User: The target is the Replication initiator A N-terminal domain-containing protein from Bacillota, possibly just one domain of it, and the binder is a nanobody.

Target sequence: MDERFSKLSVEAKLLYGLMLDRMGLSRTNGLIDSLNRVYIYFTLDEVMECFHCAREKANKLIAELDARGIGLIETKRQRMGKPNIIYVKDFSSCG

Starting design: DVQLQASGGGSVQAGGSLRLSCVASQNISSILAMGWYRQVPGSQRERVALIADDLTNYAGSVEGRFTISRDNAKNSIYLQMNNLKPEDSAVYYCRAYASGSYWGQGTQVTVSS

A model of the two together, with the target as the first chain:
């Protein structure tokens, strides 16, 4: 059992699962960057809807998953006018 | 790796019920989340329900009719499907999120009108 997972909130665990779902759709729809990595879009508004929560809580859930927390996701800022993208990592890369 | 074995599918009349079971090869308390998905021919698999610890998430089309649950002692999750409709007919798959994403074999659910 990876002890880092015991520190994730239940909501963050579920959010990670939802992001993995989105990644399957992105692969099918060809959302692949120039380095052959599949990426997703998943906005704070979508997190707020999924969990019926305020923006502060949604941002905390993202922070649990990204480099501020366990590091299971990576958000990449795109050029001006383009939405941010998210790379979802599996547990083996987090070691 | 996580190996998953789904069962409980079958044929039932509309309005009926079925209970699907999915047994995991490792302790599900170490699995981040698990869930049920379904697929009709020609479509992508769609999420039906997810469970992480005691928190659940349902697709809108099944909310109020389906209940996902887990039993850590039996290393299993379940999907109780009530008030079944013909549009619920599909192959149902269980899924686990652990060191990666793992799928079980499908179990066919057929609902006759």
């Amino acid at each position: 059992m990876d002890e880092r997972f015991s520190k994730l909130s239940v909501e963050a665990k579920l959010l990670y699962g939802l992001m993995l779902d989105r990644m399957g759709l992105s692969r099918t729809n060809g959302l692949i960057d120039s380095l052959n990595r599949v990426y997703i879009y998943f906005t704070l508004d979508e997190v707020m809807e999924c969990f019926h929560c305020a923006r502060e809580k949604a941002n905390k859930l993202i922070a649990e998953l990204d480099a501020r927390g366990i590091g299971l996701i990576e958000t990449k800022r795109q050029r001006m006018g383009k939405p941010n993208i998210i790379y979802v990592k599996d547990f083996s890369s987090c070691g | 790796d996580v190996q998953l074995q789904a069962s409980g599918g079958g044929s039932v009349q509309a309005g009926g019920s079925l209970r699907l079971s999915c047994v995991a090869s490792q302790n599900i308390s170490s699995i981040l989340a698990m869930g049920w998905y379904r697929q009709v021919p020609g479509s992508q698999r769609e999420r039906v329900a997810l469970i992480a610890d005691d928190l659940t998430n349902y697709a809108g089309s099944v909310e109020g009719r389906f209940t996902i649950s887990r039993d850590n002692a039996k290393n299993s999750i379940y999907l109780q499907m009530n008030n079944l409709k013909p549009e619920d007919s599909a192959v149902y798959y269980c899924r686990a999120y652990a060191s990666g994403s793992y799928w079980g074999q499908g179990t066919q659910v057929t609902v006759s009108s």

How does this design sit on the target?

Reply: It lies along a helical stretch of the target. All structures and binding outcomes here are computed, not measured. Numbering runs sequentially along each chain and follows no antibody scheme.

The binder's CDR2 loop lays Leu50 and Leu55 over a largely hydrophobic patch around target Leu14, while its Asp53 forms a salt bridge with target Lys13. Further along, target Asp21 makes salt bridges with binder Arg47 and Arg95 and hydrogen bonds with binder Tyr37 and Tyr97. CDR1 reaches the target's N-terminal end, and CDR3 reaches target Phe91.

User: The first round changes binder leucine 55 to arginine and asparagine 57 to glutamate. What happens?

Reply: Leu55 rests against target Val10, Glu11, Leu14 and Phe51, and Asn57 also meets Leu14. Predicted binding is reduced, so the starting design remains the running best. The variant has no reliable pose. Charged side chains probably suit this mostly oily patch poorly, though neither change can be blamed individually.

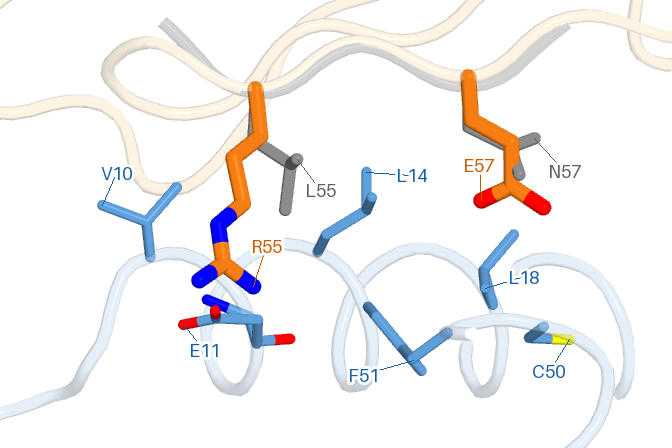
Leucine 55 to arginine and asparagine 57 to glutamate, overlaid on the earlier pose, with old side chains gray, new ones orange and target residues, including Leu14 and Phe51, blue. Each close-up shows one of several predicted models, with close polar atoms joined by dashes; the discussion ignores those that don't recur across predictions.

User: What about leucine 55 to glycine with asparagine 57 to histidine?

Reply: These replace the same CDR2 residues covering target Leu14. The pair comes out behind in the prediction and cannot be placed with confidence. Glycine has no side chain to fill the leucine's space, a plausible cost, but the histidine may contribute too.

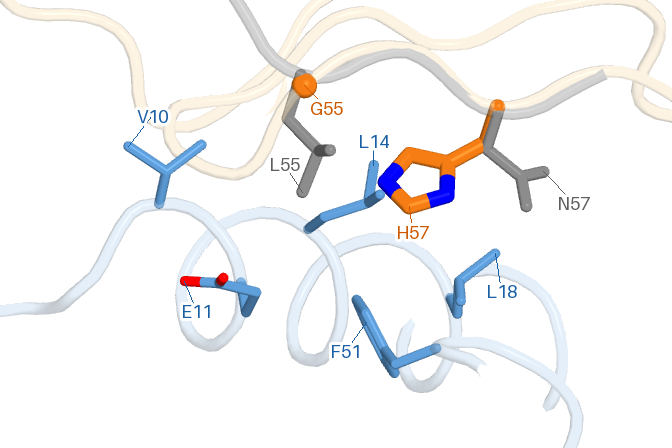
Leucine 55 to glycine and asparagine 57 to histidine, overlaid on the earlier pose near target Val10, Leu14 and Phe51.

User: And serine 99 to threonine?

Reply: Ser99, in CDR3, leans on target Phe91. Predicted binding is essentially unchanged, and the change is not kept. The threonine only grazes target Arg4, Asp90, Phe91 and Ser92, so its extra methyl group seems to find little to grip.

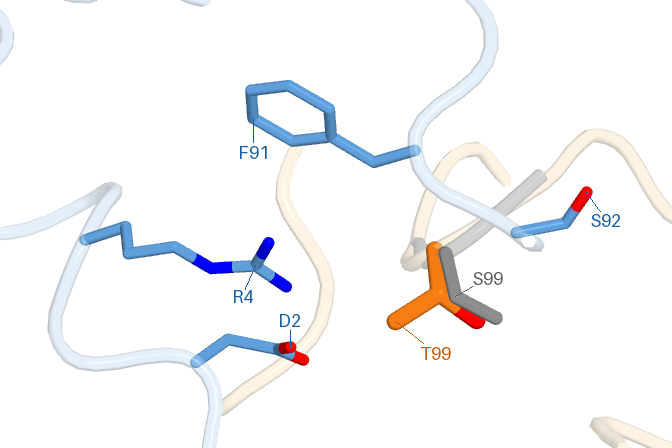
Serine 99 to threonine, with target Arg4, Phe91 and Ser92.

User: How does tyrosine 97 to arginine fare?

Reply: Tyr97, also in CDR3, lies against target Gly17 and Leu20 and hydrogen-bonds to Asp21. Predicted affinity decreases, and no dependable pose emerges. Arginine could in principle pair with that aspartate, but it probably covers the nonpolar surface less well and adds positive charge where binder arginines already gather.

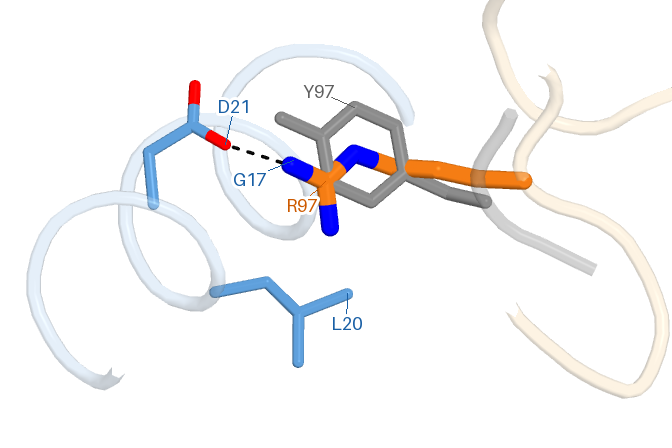
Tyrosine 97 to arginine, with target Gly17, Leu20 and Asp21.

User: What does leucine 50 to valine do?

Reply: Leu50 spans Leu14, Gly17 and Leu18 on the target helix. The variant falls behind the starting design in the prediction, with its placement uncertain. Valine is also hydrophobic but shorter, so the likely problem is reach, especially toward a glycine, which offers no side chain to meet it.

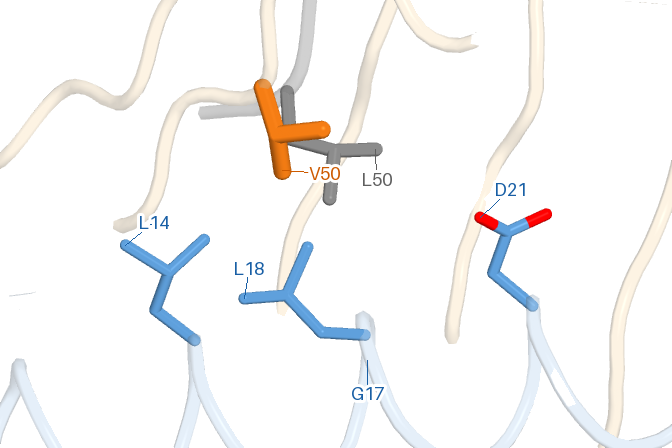
Leucine 50 to valine, with target Leu14, Gly17 and Leu18.

User: What about alanine 33 to valine together with serine 99 to threonine?

Reply: Ala33, in CDR1, just brushes target Lys13, and Ser99 sits against target Phe91. Predicted binding is improved, and both changes enter the running best. Val33 now presses on Lys13, while Thr99 only skims target Phe91 and Ser92. Binder Tyr37 loses its hydrogen bond to target Asp21. Since the threonine alone makes little difference, the gain probably comes from valine filling space beside the lysine.

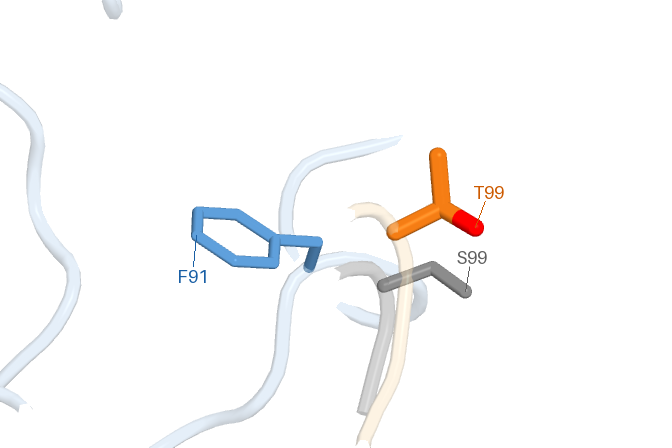
Serine 99 to threonine, with target Phe91.

User: Next are leucine 55 to tryptophan and tyrosine 97 to asparagine. What follows?

Reply: Leu55 covers the patch around target Leu14 and Phe51, and Tyr97 covers target Gly17 and Leu20. Predicted affinity decreases sharply, leaving no trustworthy pose. Tryptophan may be too bulky for its site, and asparagine too polar for the other, but this round cannot separate the effects.

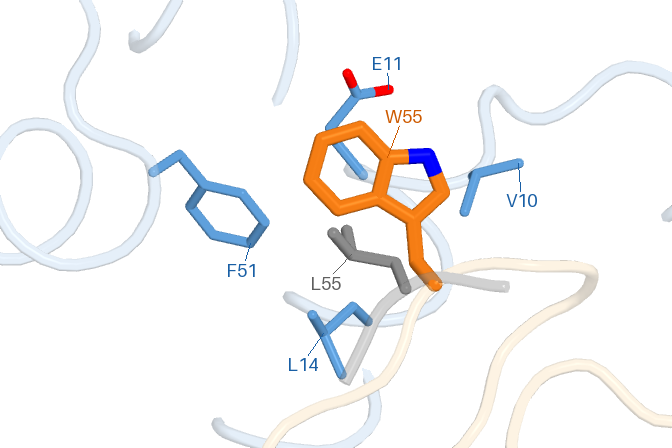
Leucine 55 to tryptophan, with target Val10, Glu11, Leu14 and Phe51.

User: And leucine 55 to proline, by itself?

Reply: The leucine still contacts target Val10, Glu11, Leu14 and Phe51. This variant comes out far behind in the prediction and has no convincing placement. Proline reaches less far and restricts the backbone, so it may both uncover the patch and distort CDR2. Here the loss belongs to position 55 alone.

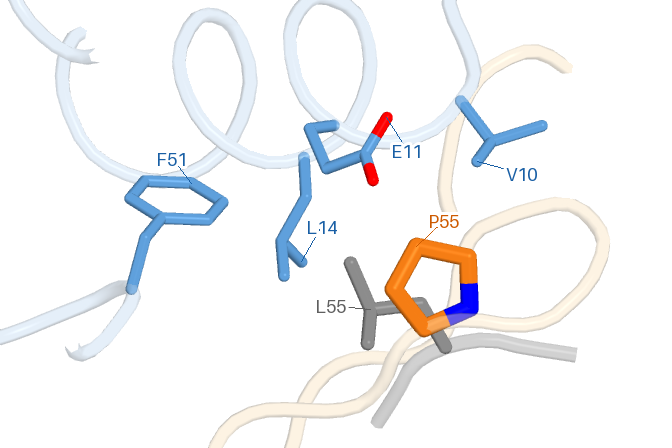
Leucine 55 to proline, with target Val10, Glu11, Leu14 and Phe51.

User: What happens with tyrosine 97 to valine?

Reply: In the running best, Tyr97 rests on target Gly17 and Leu20. Predicted affinity increases, and the change is carried forward. Val97 nestles against target Tyr16 and Leu20, and target Asp21 gains a hydrogen bond from binder Tyr37 and a salt bridge from binder Arg95. A compact hydrophobic side chain seems to suit this surface while leaving room for its neighbors.

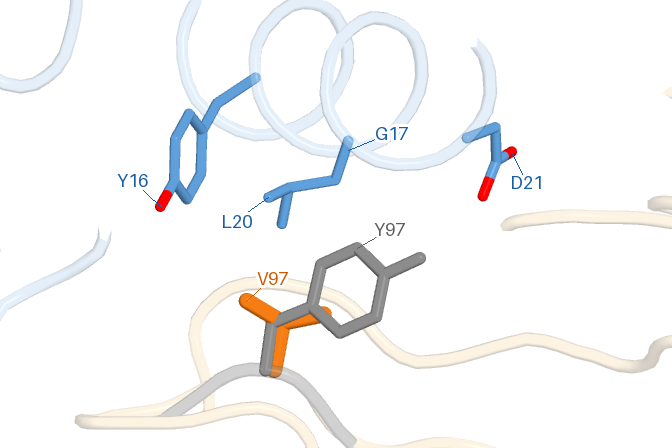
Tyrosine 97 to valine, with target Tyr16, Gly17, Leu20 and Asp21.

User: How about serine 30 to aspartate?

Reply: Ser30, in CDR1, has only glancing contact with target Met1 and Phe5. The prediction is about level, so serine stays. The aspartate makes no lasting contact with the target, which suggests that this position sits at the rim and contributes little.

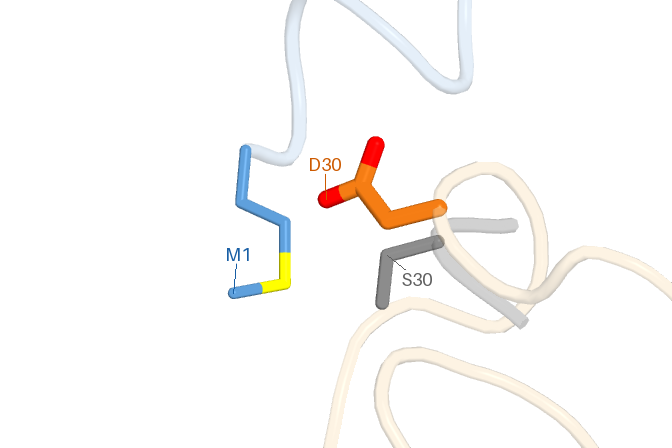
Serine 30 to aspartate, with target Met1.

User: And arginine 95 to phenylalanine?

Reply: Arg95, in CDR3, forms a salt bridge with target Asp21. Predicted binding is greatly improved, making this the running best. Phe95 has no persistent target contact, so its own contacts do not explain the gain. Elsewhere, binder Ala52 now meets target Lys13, and binder Thr99 forms a backbone-to-backbone hydrogen bond with target Phe91. The phenylalanine may help shape CDR3, and the salt bridge may be dispensable because binder Arg47 also pairs with Asp21.

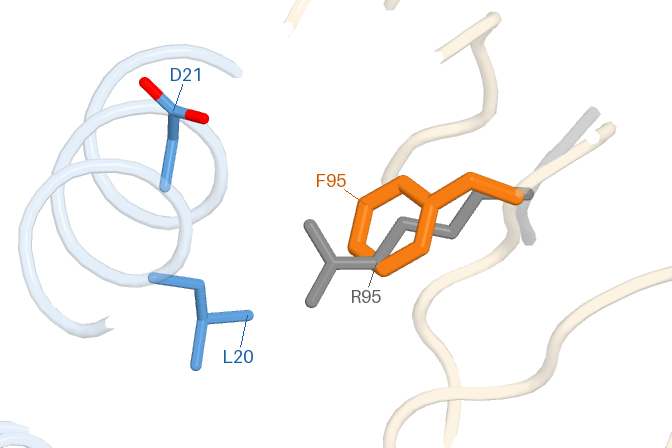
Arginine 95 to phenylalanine, with target Leu20 and Asp21.

User: What comes of leucine 32 to valine with aspartate 53 to phenylalanine?

Reply: Leu32, in CDR1, sits among target Phe5, Lys13 and Tyr16. Asp53 touches target Val10 and pairs with Lys13. Predicted binding is greatly reduced, and the pose is unresolved. Shortening the leucine and removing the negative charge could each weaken the fit around that lysine, and their shares are unknown.

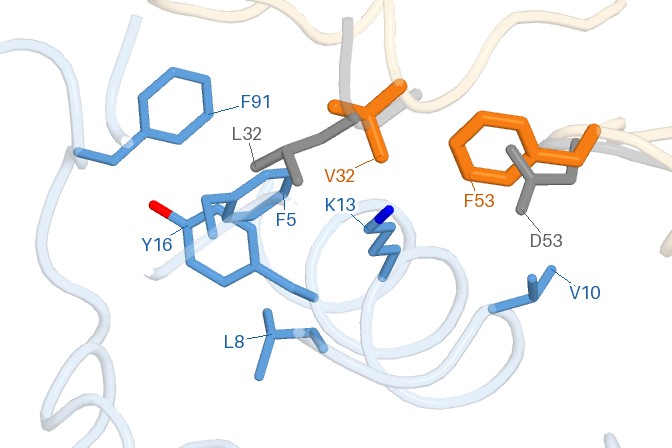
Leucine 32 to valine and aspartate 53 to phenylalanine, with target Phe5, Val10, Lys13 and Tyr16.

User: What about leucine 32 to isoleucine?

Reply: This replaces the same contact with target Phe5, Lys13 and Tyr16. Predicted affinity holds about steady, and leucine is retained. Ile32 keeps Phe5 and Lys13 but loses Tyr16, so a hydrophobic side chain of equal size appears adequate.

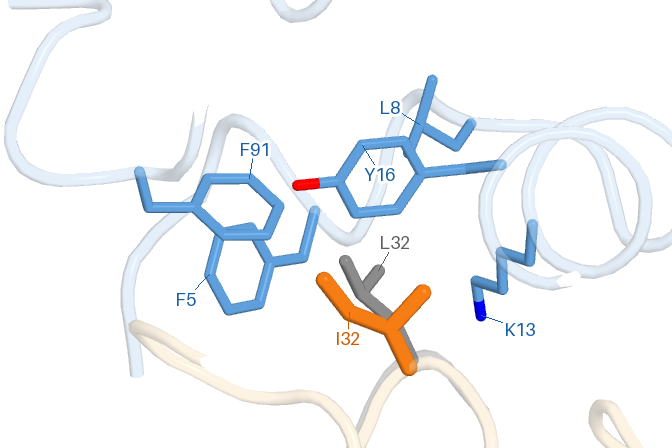
Leucine 32 to isoleucine, with target Phe5, Lys13 and Tyr16.

User: And serine 29 to aspartate plus serine 30 to aspartate?

Reply: Ser29 has no regular partner on the target, while Ser30 now lies against target Met1. Predicted binding is about unchanged, and neither is adopted. Asp29 brushes Met1, and Asp30 rests on it and hydrogen-bonds to its backbone. At an exposed edge, such a bond may merely replace one with water.

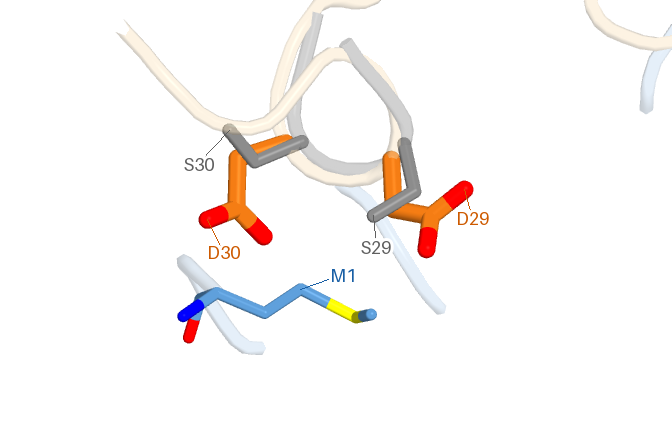
Serine 29 to aspartate and serine 30 to aspartate, with target Met1.

User: How do leucine 32 to isoleucine and valine 97 to isoleucine do together?

Reply: Leu32 contacts target Phe5, Lys13 and Tyr16, and Val97 contacts target Tyr16 and Leu20. The pair comes out behind in the prediction. Ile32 trades Tyr16 for target Phe91, while Ile97 keeps the valine's partners. Binder Ala52 loses its contact with Lys13, and binder Thr99 loses its backbone bond to Phe91. Since Ile32 alone is tolerated, the extra bulk at 97, by itself or in combination, probably shifts the fit.

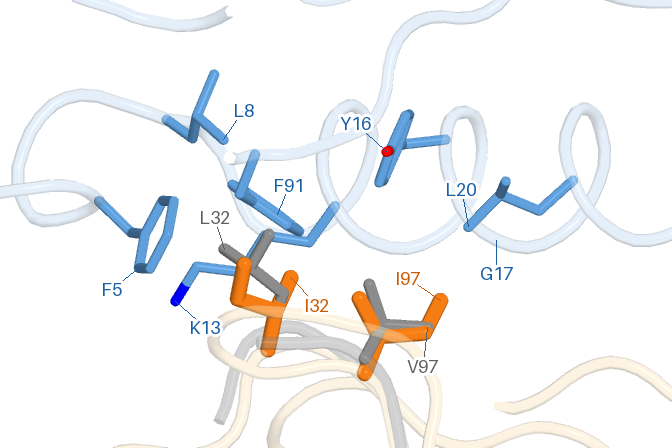
Leucine 32 to isoleucine and valine 97 to isoleucine, with target Phe5, Tyr16, Leu20 and Phe91.

User: What does serine 30 to aspartate do alone on the current running best?

Reply: Here the serine rests on target Met1. The two designs are roughly tied in the prediction, so serine remains. Asp30 keeps that contact, and its charge apparently adds little.

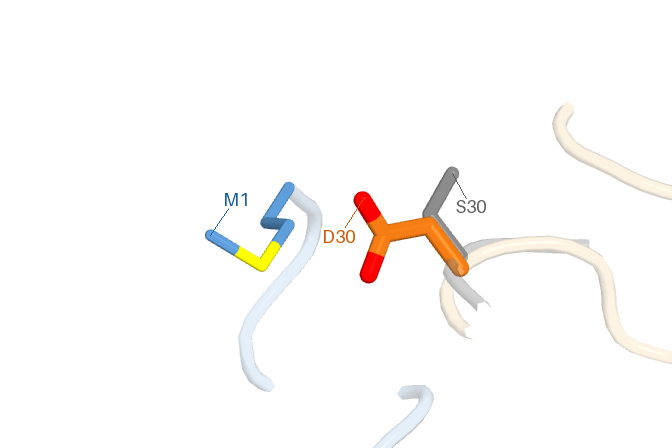
Serine 30 to aspartate, with target Met1.

User: And serine 30 to aspartate with alanine 98 to serine?

Reply: Ser30 meets target Met1, and Ala98, in CDR3, lightly touches target Phe5 and Phe91. Predicted affinity scarcely moves, and the pair is set aside. Asp30 stays on Met1, while Ser98 grazes only Phe5. Both positions seem peripheral.

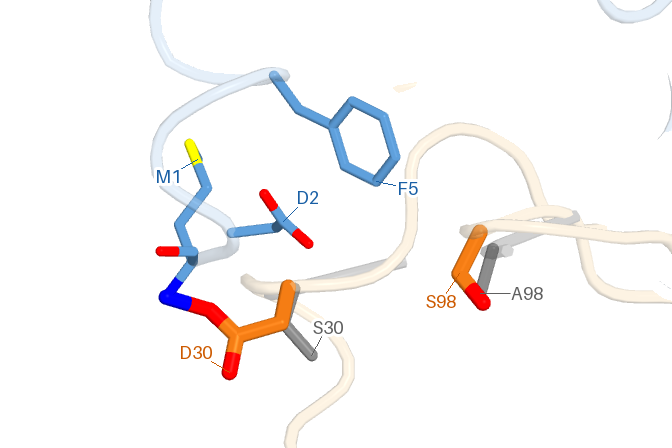
Serine 30 to aspartate and alanine 98 to serine, with target Met1, Asp2 and Phe5.

User: What about alanine 98 to serine alone?

Reply: The alanine makes those faint contacts with target Phe5 and Phe91. Predicted binding is effectively unchanged, so the running best stands. Ser98 touches both just as lightly, and its hydroxyl appears to gain nothing.

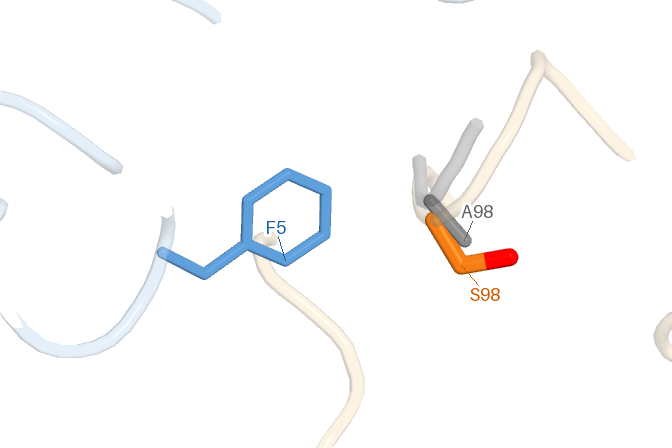
Alanine 98 to serine, with target Phe5.

User: Which design is best overall, and what does this target want from a binder?

Reply: The best design carries alanine 33 to valine, arginine 95 to phenylalanine, tyrosine 97 to valine and serine 99 to threonine. It comes out far ahead of the start in the prediction, with a confidently modelled interface.

Its sequence: DVQLQASGGGSVQAGGSLRLSCVASQNISSILVMGWYRQVPGSQRERVALIADDLTNYAGSVEGRFTISRDNAKNSIYLQMNNLKPEDSAVYYCFAVATGSYWGQGTQVTVSS

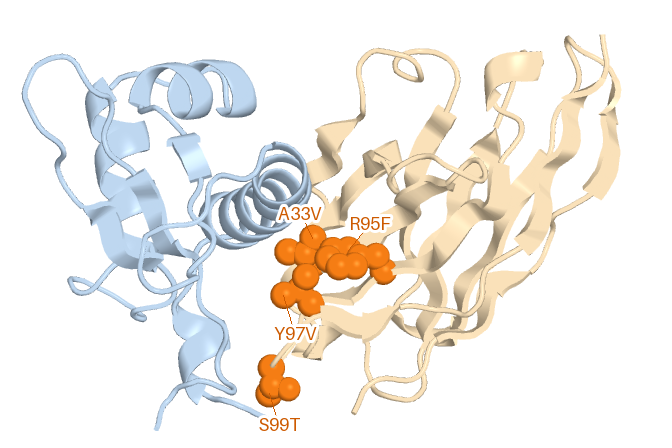
The whole final complex, with the target pale blue, the binder pale orange and side chains that differ from the start as orange spheres.

The predictions favor well-sized hydrophobic side chains along the target helix. Binder Leu50 and Leu55 cover the patch around target Leu14, binder Val97 meets target Tyr16 and Leu20, and binder Val33 sits against target Lys13, as does leucine or isoleucine at 32. At binder position 95, they strongly prefer phenylalanine to arginine, apparently for indirect reasons.

The favored design also keeps polar links, though their individual worth is not isolated. Binder Asp53 pairs with target Lys13, binder Tyr37 and Arg47 hold target Asp21, and the backbone of binder Thr99 bonds to that of target Phe91 and Ser92.

On the binder, the predictions argue against shortening Leu50, placing proline at 55 or placing arginine at 97. Paired changes also cast doubt on other replacements for Leu55, on asparagine or isoleucine at 97, and on shrinking Leu32 while replacing Asp53. The small polar replacements at 29, 30 and 98 leave predicted binding about where it is.